The starting design is a nanobody set against a largely helical patch of an XRE family transcriptional regulator from Rhodospirillales. Its CDR2 loop meets aromatic and acidic side chains, while its acidic CDR3 faces several arginines. All structures and outcomes here are computed, so read every effect on binding as a prediction.

Target: MTDRYIYHRDEFENDCIFFISEDLYEARTEKRLSLREVSYATGVPLEQIDLLECCPKEIDFRIIVKLLDFYQIRLNLGRDFFPDLPQDCLKKYFQP

Starting nanobody: QVQLVESGGGLVQAGGSLRLSCGASGTIVSRHPLGWYRQASGKQRELVASISRLGRTRYADSVKGRFTISRDNAKNTVYLQMNSLKPEDTAVYYCKATVDTEDSLEDYWGQGTQVTVSS

Computed backbone of the complex, before any changes:
Amino acid sequence: MTDRYIYHRDEFENDCIFFISEDLYEARTEKRLSLREVSYATGVPLEQIDLLECCPKEIDFRIIVKLLDFYQIRLNLGRDFFPDLPQDCLKKYFQP
Amino acid sequence: QVQLVESGGGLVQAGGSLRLSCGASGTIVSRHPLGWYRQASGKQRELVASISRLGRTRYADSVKGRFTISRDNAKNTVYLQMNSLKPEDTAVYYCKATVDTEDSLEDYWGQGTQVTVSS
């Protein structure tokens, strides 16, 4: 058996940041709020809100929490405990 | 000034395929979410497919697996590939862009292109 998975940690991290960025953008635009309106209401600099919505390389979680609170979005940490997780569910992060 | 122009509509037999194009001017398609909507005669306009700024796609349940939205940044164009067409897909198809500035959100619509699917 020579099929060793190589775990692509960076891809998983990037996917998480991508979905956070998408969710922040959607939360703002579904409420029809401009970047300036959110910046004024939260005290977060406009450029930081924009950066978080554009899949940044690094995130400041404190700013994310401020935005989630403003949008009234609950933060839930889901825990998947699958010791026998089907290989297809992890295939994206492991390449042959 | 943002303008969206749809093309690629027409008459097609059931089971056939069409590819709609939405060419944009006055904006860059990769900077804004774009979507395809359709309106059948006497019905409300409904979302068919959308693509986010970052490339996430979404589809109406009625078209999942048959339609594919895509974006070509070099041509500043968004496409809707429609496969396995059904008579109920007959509608005018519209392209929409939501242009997001620091101060405002504005929606822009194309003129629409007719798609007719015959039995």
């Amino acid at each position: 058996m020579t099929d060793r998975y190589i775990y692509h940690r960076d891809e998983f991290e990037n996917d998480c940041i991508f979905f956070i960025s998408e969710d922040l953008y959607e939360a703002r635009t579904e409420k029809r709020l401009s970047l300036r309106e959110v910046s004024y209401a939260t005290g977060v600099p406009l450029e930081q809100i924009d950066l978080l919505e554009c899949c940044p390389k690094e995130i400041d979680f404190r700013i994310i929490v401020k935005l989630l609170d403003f949008y009234q979005i609950r933060l839930n940490l889901g825990r998947d405990f699958f010791p026998d997780l089907p290989q297809d569910c992890l295939k994206k992060y492991f390449q042959p | 000034q943002v303008q969206l122009v749809e093309s690629g509509g027409g008459l097609v037999q059931a089971g056939g395929s069409l590819r709609l194009s939405c060419g944009a001017s006055g904006t860059i398609v990769s900077r804004h979410p774009l979507g395809w909507y359709r309106q059948a005669s006497g019905k409300q306009r409904e979302l068919v497919a959308s693509i986010s700024r970052l490339g996430r796609t979404r589809y109406a349940d009625s078209v999942k697996g048959r339609f594919t939205i895509s974006r070509d940044n070099a041509k500043n164009t968004v496409y809707l590939q429609m496969n396995s067409l059904k008579p109920e897909d007959t509608a005018v198809y519209y392209c929409k862009a939501t242009v997001d500035t620091e101060d405002s959100l504005e929606d822009y619509w194309g003129q629409g292109t007719q798609v007719t699917v015959s039995s």

Numbering is sequential along each chain. Nanobody position 33 lies in CDR1, positions 52–58 in CDR2 and 96–107 in CDR3. Each step mutates the current lead, initially this nanobody.

## Step 1

Q: Arg53 touches the target's Tyr25 and Glu53, Asp103 pairs with its Arg36, and Leu105 rests on its Thr29 and Arg32. What follows from arginine 53 to valine, aspartate 103 to threonine and leucine 105 to serine?

A: The trio is predicted to diminish binding sharply. No reliable pose emerges, perhaps because charge pairing and packing disappear together.

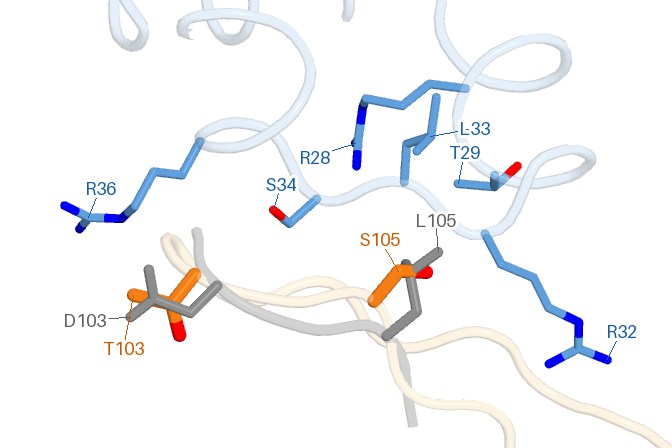
Leucine 105 to serine and aspartate 103 to threonine (old side chains gray, new orange) near target Thr29, Arg32 and Arg36 (blue). The close-ups each come from a single predicted structure, whose polar contacts are dashed; the text follows the consensus of the predictions, so the two can differ.

## Step 2

Q: Ser52 hydrogen-bonds to target Glu22, Asp100 pairs with target Arg28, and Ser104 grazes target Ser34. What about serine 52 to glycine, aspartate 100 to proline and serine 104 to lysine?

A: These mutations are predicted to diminish binding, leaving the placement uncertain. Glycine and proline may disturb the loops, and lysine brings positive charge toward arginines.

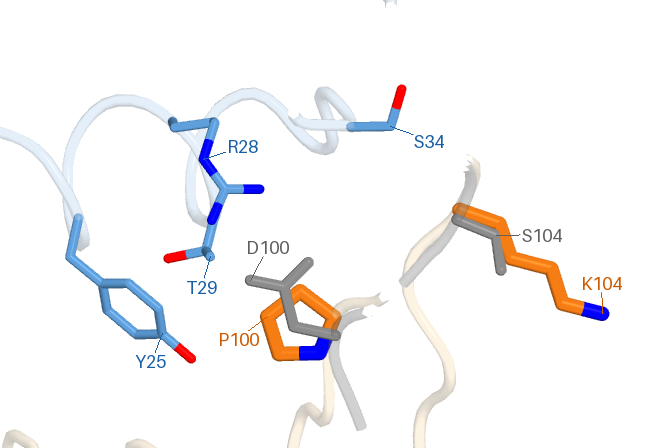
Aspartate 100 to proline and serine 104 to lysine, near target Arg28 and Ser34.

## Step 3

Q: Glu102 hydrogen-bonds backbone to backbone with target Leu35 and Arg36, also forming a salt bridge to the latter. Suppose we combine glutamate 102 to leucine, serine 52 to lysine and arginine 53 to aspartate?

A: The combination is predicted to diminish binding and finds no convincing pose. Leucine cannot keep the bridge, and aspartate may repel target Glu53.

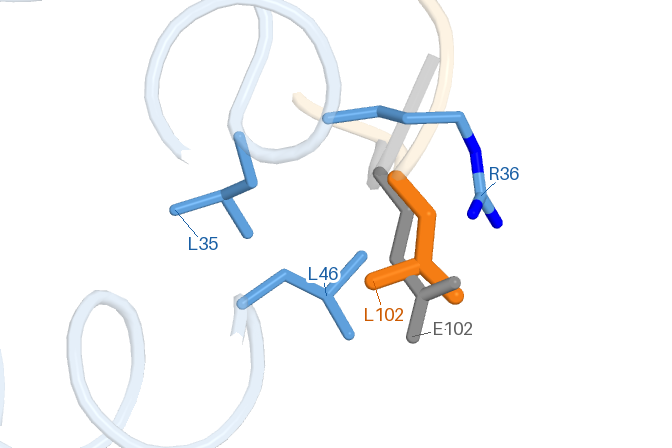
Glutamate 102 to leucine, beside target Leu35, Arg36 and Leu46.

## Step 4

Q: Arg58 pairs with target Glu26, and Asp107 with target Arg32. What do arginine 58 to isoleucine and aspartate 107 to glutamine do?

A: They are predicted to diminish binding greatly. The docking becomes uncertain, plausibly because neutral replacements cannot sustain either salt bridge.

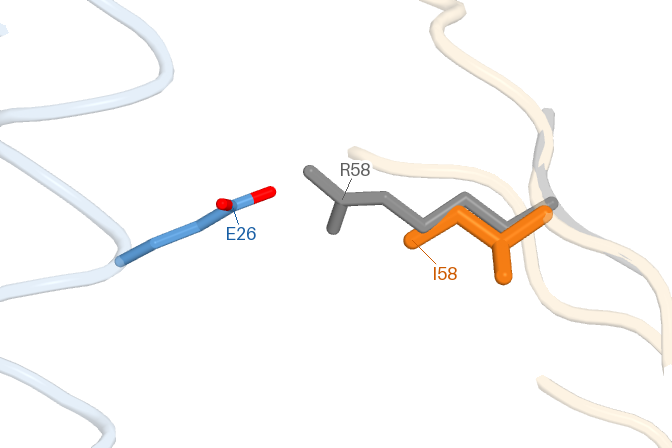
Arginine 58 to isoleucine near target Glu26, overlaid on the earlier design's pose.

## Step 5

Q: Ser52 meets target Glu22, and Leu105 target Thr29 and Arg32. How do serine 52 to threonine and leucine 105 to phenylalanine fare?

A: This pair is predicted to diminish binding, with no dependable pose. Threonine keeps a hydroxyl, so the bulky ring is a suspect.

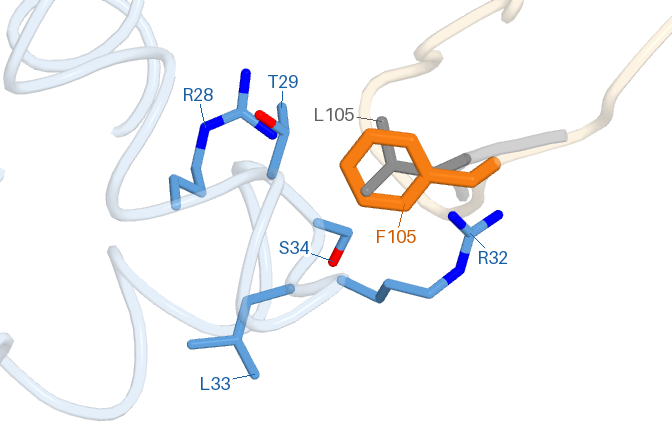
Leucine 105 to phenylalanine, near target Thr29 and Arg32.

## Step 6

Q: Leu54 lies against target Phe18 and Glu22. What if leucine 54 to proline accompanies leucine 105 to phenylalanine?

A: The change is predicted to diminish binding, and the arrangement is unresolved. Proline may distort CDR2, or phenylalanine may fit poorly.

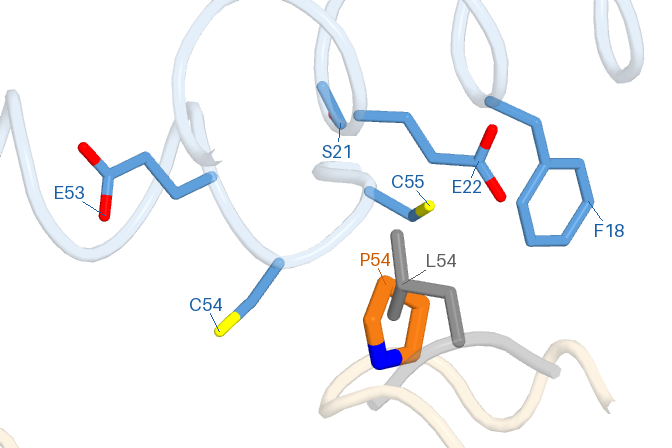
Leucine 54 to proline, near target Phe18 and Glu22.

## Step 7

Q: Thr98 only brushes target Arg32, which Leu105 also touches. What comes of threonine 98 to leucine with leucine 105 to isoleucine?

A: The pair is predicted to boost binding and becomes the current lead. Leu98 settles on target Thr29, while Ile105 touches target Thr29, Arg32 and Leu33. Broader nonpolar packing probably helps.

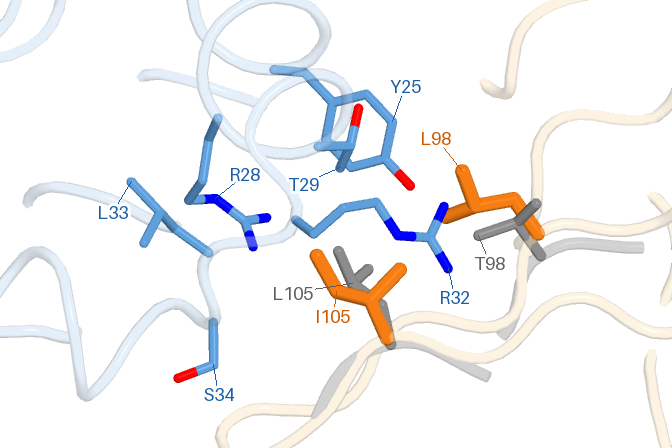
Threonine 98 to leucine and leucine 105 to isoleucine, near target Thr29, Arg32 and Leu33.

## Step 8

Q: Arg53 still contacts target Tyr25 and Glu53, and Asp103 target Arg36. What about arginine 53 to isoleucine and aspartate 103 to leucine?

A: These are predicted to diminish binding steeply, yielding no trustworthy pose. As in step 1, both positions lose charges that probably complement the target.

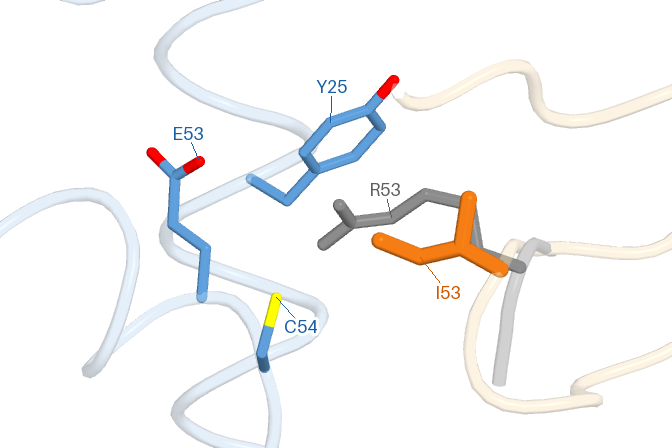
Arginine 53 to isoleucine, beside target Tyr25 and Glu53.

## Step 9

Q: Arg58 pairs with target Glu26, and Ile105 reaches target Leu33. Do arginine 58 to lysine and isoleucine 105 to valine matter?

A: Predicted binding hardly moves, so the current lead stays. Lysine keeps the salt bridge, and valine loses Leu33 but retains target Thr29 and Arg32, apparently preserving the essentials.

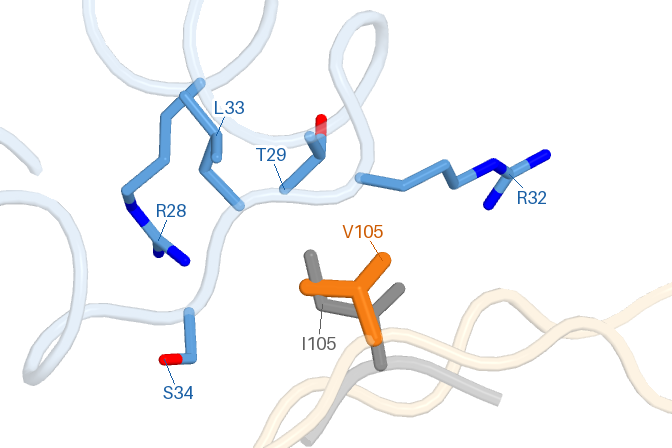
Isoleucine 105 to valine, near target Thr29, Arg32 and Leu33.

## Step 10

Q: Pro33 rests on target Tyr25, Ser52 bonds to target Glu22, and Thr101 skims target Leu35. What follows from proline 33 to lysine, serine 52 to isoleucine and threonine 101 to tyrosine?

A: Together they are predicted to boost binding, and all enter the current lead. Lys33 makes a backbone hydrogen bond with Tyr25, Ile52 nestles against target Glu22, Tyr25 and Glu26, and Tyr101 only grazes target Ser34. Arg53 now pairs with target Asp50, while Arg56 leaves target Phe18 and Phe19. A snugger fit along the helix may explain the gain.

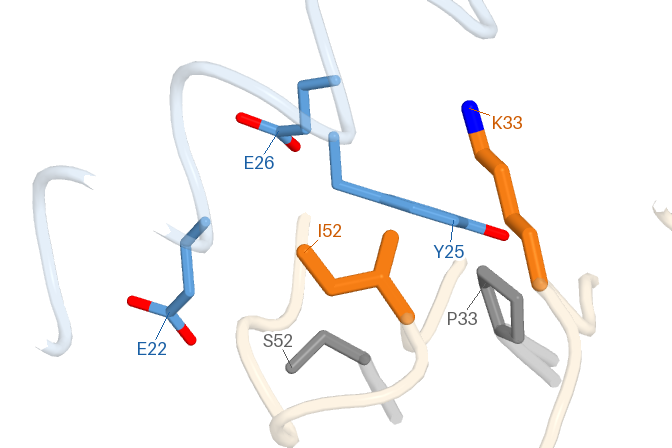
Serine 52 to isoleucine and proline 33 to lysine, against target Glu22, Tyr25 and Glu26.

## Step 11

Q: Arg53 pairs with target Asp50 but sits near target Arg28; Asp100 pairs with Arg28 but sits near target Glu53. What do arginine 53 to lysine and aspartate 100 to serine do?

A: They are predicted to boost binding and join the current lead. Lys53 lies against target Tyr25 and Glu53, and Ser100 hydrogen-bonds to Arg28. Relief of like-charge crowding may outweigh the lost salt bridges.

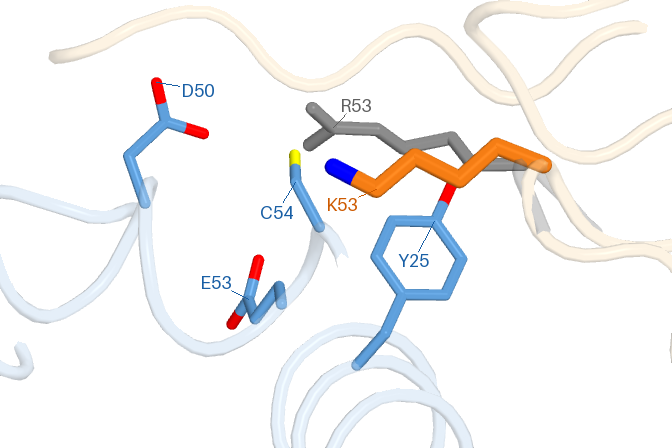
Arginine 53 to lysine, near target Tyr25, Asp50 and Glu53.

## Step 12

Q: Arg58 pairs with target Glu26, and Ser104 brushes target Ser34. How about arginine 58 to tyrosine with serine 104 to threonine?

A: This is predicted to diminish binding substantially. Tyr58 finds no lasting contact, and Arg56 also leaves Glu26, although Lys33 picks it up. Thr104 remains peripheral, so the missing charge is the likelier cause.

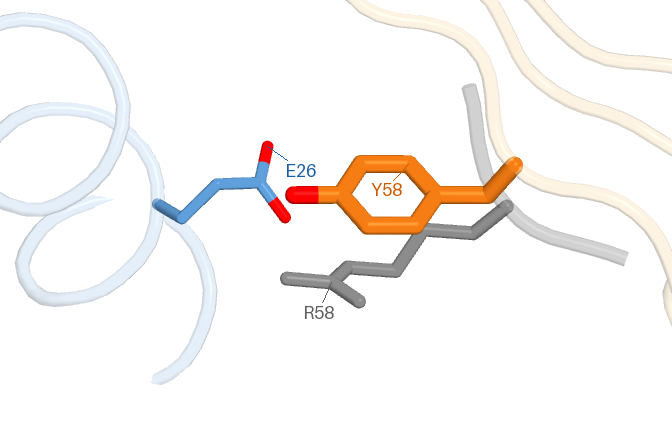
Arginine 58 to tyrosine, near target Glu26.

## Step 13

Q: Ile52 covers target Glu22, Tyr25 and Glu26, and Glu102 pairs with target Arg36. What about isoleucine 52 to asparagine and glutamate 102 to glutamine?

A: The mutations are predicted to diminish binding. Asn52 hydrogen-bonds to Glu26, Gln102 keeps its backbone bonds and hydrogen-bonds to Arg36, and Arg56 loses target Asp23. Hydrogen bonds seem insufficient replacements for the packing and charge pairing.

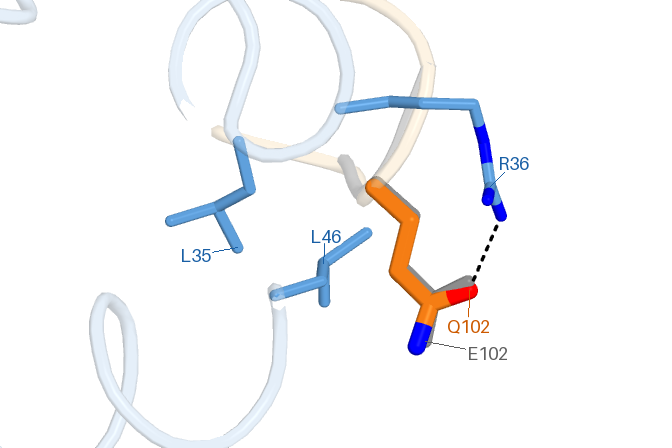
Glutamate 102 to glutamine, beside target Leu35, Arg36 and Leu46.

## Step 14

Q: Ser100 bonds to target Arg28, and Ser104 skims target Ser34. What happens with serine 100 to glutamine and serine 104 to alanine?

A: They are predicted to diminish binding. Yet Gln100 keeps the bond and adds target Leu35, Ala104 still grazes Ser34, and Lys53 gains target Asp50. The contacts leave this loss unexplained.

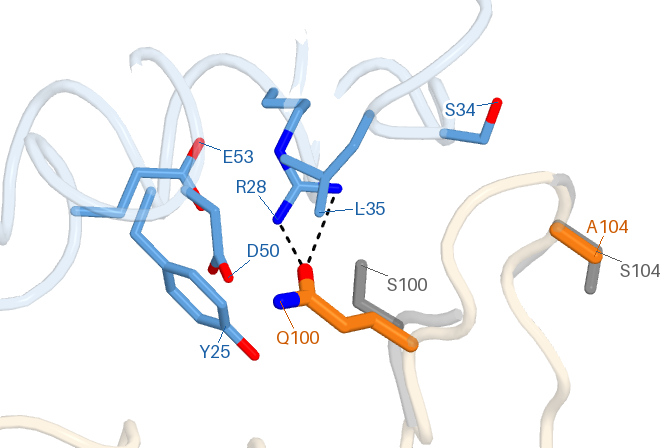
Serine 100 to glutamine and serine 104 to alanine, near target Arg28, Ser34 and Leu35.

## Step 15

Q: Ser100 meets target Arg28, and Ile105 target Thr29, Arg32 and Leu33. What if we revert both, serine 100 to aspartate and isoleucine 105 to leucine?

A: Predicted binding is essentially unchanged, and the current lead stands. Asp100 regains its salt bridge and its like-charged neighbour, target Glu53, while Leu105 matches isoleucine's contacts. Unless the reversions cancel, Leu98 and Lys53 may have mattered more in steps 7 and 11.

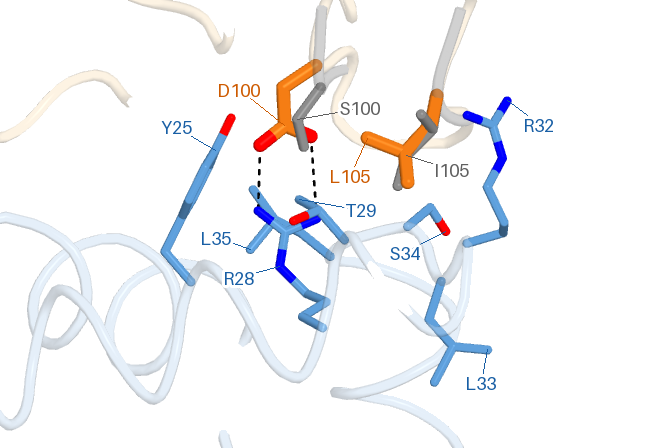
Serine 100 to aspartate and isoleucine 105 to leucine, near target Arg28, Thr29, Arg32 and Leu33.

## Step 16

Q: Leu54 contacts target Phe18, Ser21, Glu22 and Cys54, while Lys96 sits near the like-charged target Arg32. What follows from leucine 54 to glycine and lysine 96 to tryptophan?

A: The pair is predicted to diminish binding severely. Gly54 scarcely reaches Phe18 and Glu22, and Trp96 makes no stable contact. Lost packing probably outweighs any relief from repulsion.

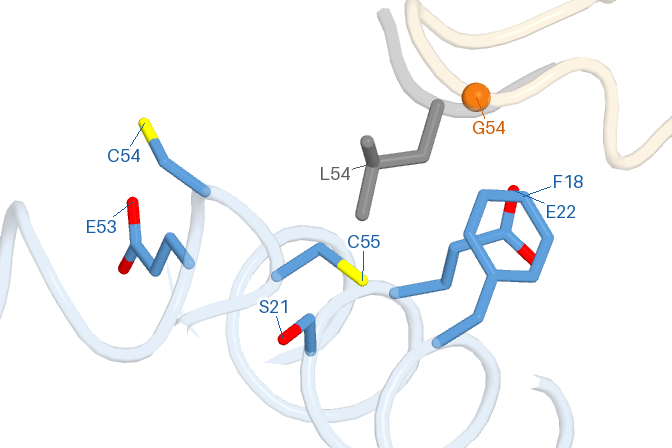
Leucine 54 to glycine, near target Phe18, Ser21, Glu22 and Cys54.

## What the target wants

The best design combines steps 7, 10 and 11. It is predicted to bind far better than the start, with moderate confidence in its interface.

Final nanobody: QVQLVESGGGLVQAGGSLRLSCGASGTIVSRHKLGWYRQASGKQRELVASIIKLGRTRYADSVKGRFTISRDNAKNTVYLQMNSLKPEDTAVYYCKALVSYEDSIEDYWGQGTQVTVSS

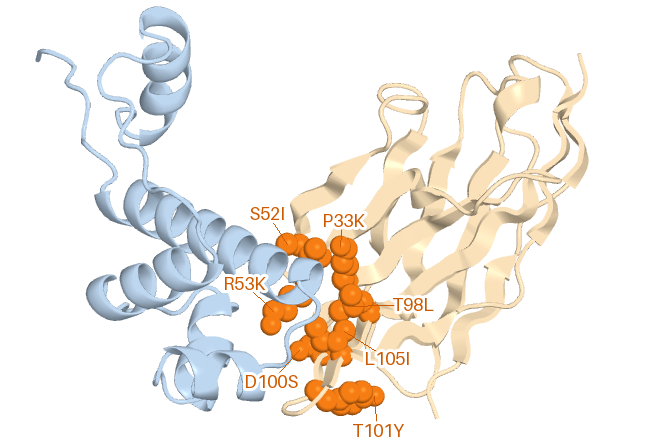
The final complex, target pale blue and nanobody pale orange, with mutated side chains as orange spheres.

The predictions favor aliphatic packing: Ile52 and Leu54 along the target helix bearing Phe18, Glu22 and Tyr25, with Leu98 and isoleucine, leucine or valine at 105 around target Thr29. Lys33 and Lys53 suit target Tyr25.

They also favor complementary charges: Arg56 and arginine or lysine at 58 facing target Glu26, Glu102 and Asp103 facing target Arg36, and Asp107 facing target Arg32. Serine or aspartate at 100 suits target Arg28.

Since mutations came in groups, individual roles remain inferences. Still, the predictions argue against neutralizing 53, 58, 102, 103 or 107, placing glycine or proline at 54, or putting phenylalanine at 105.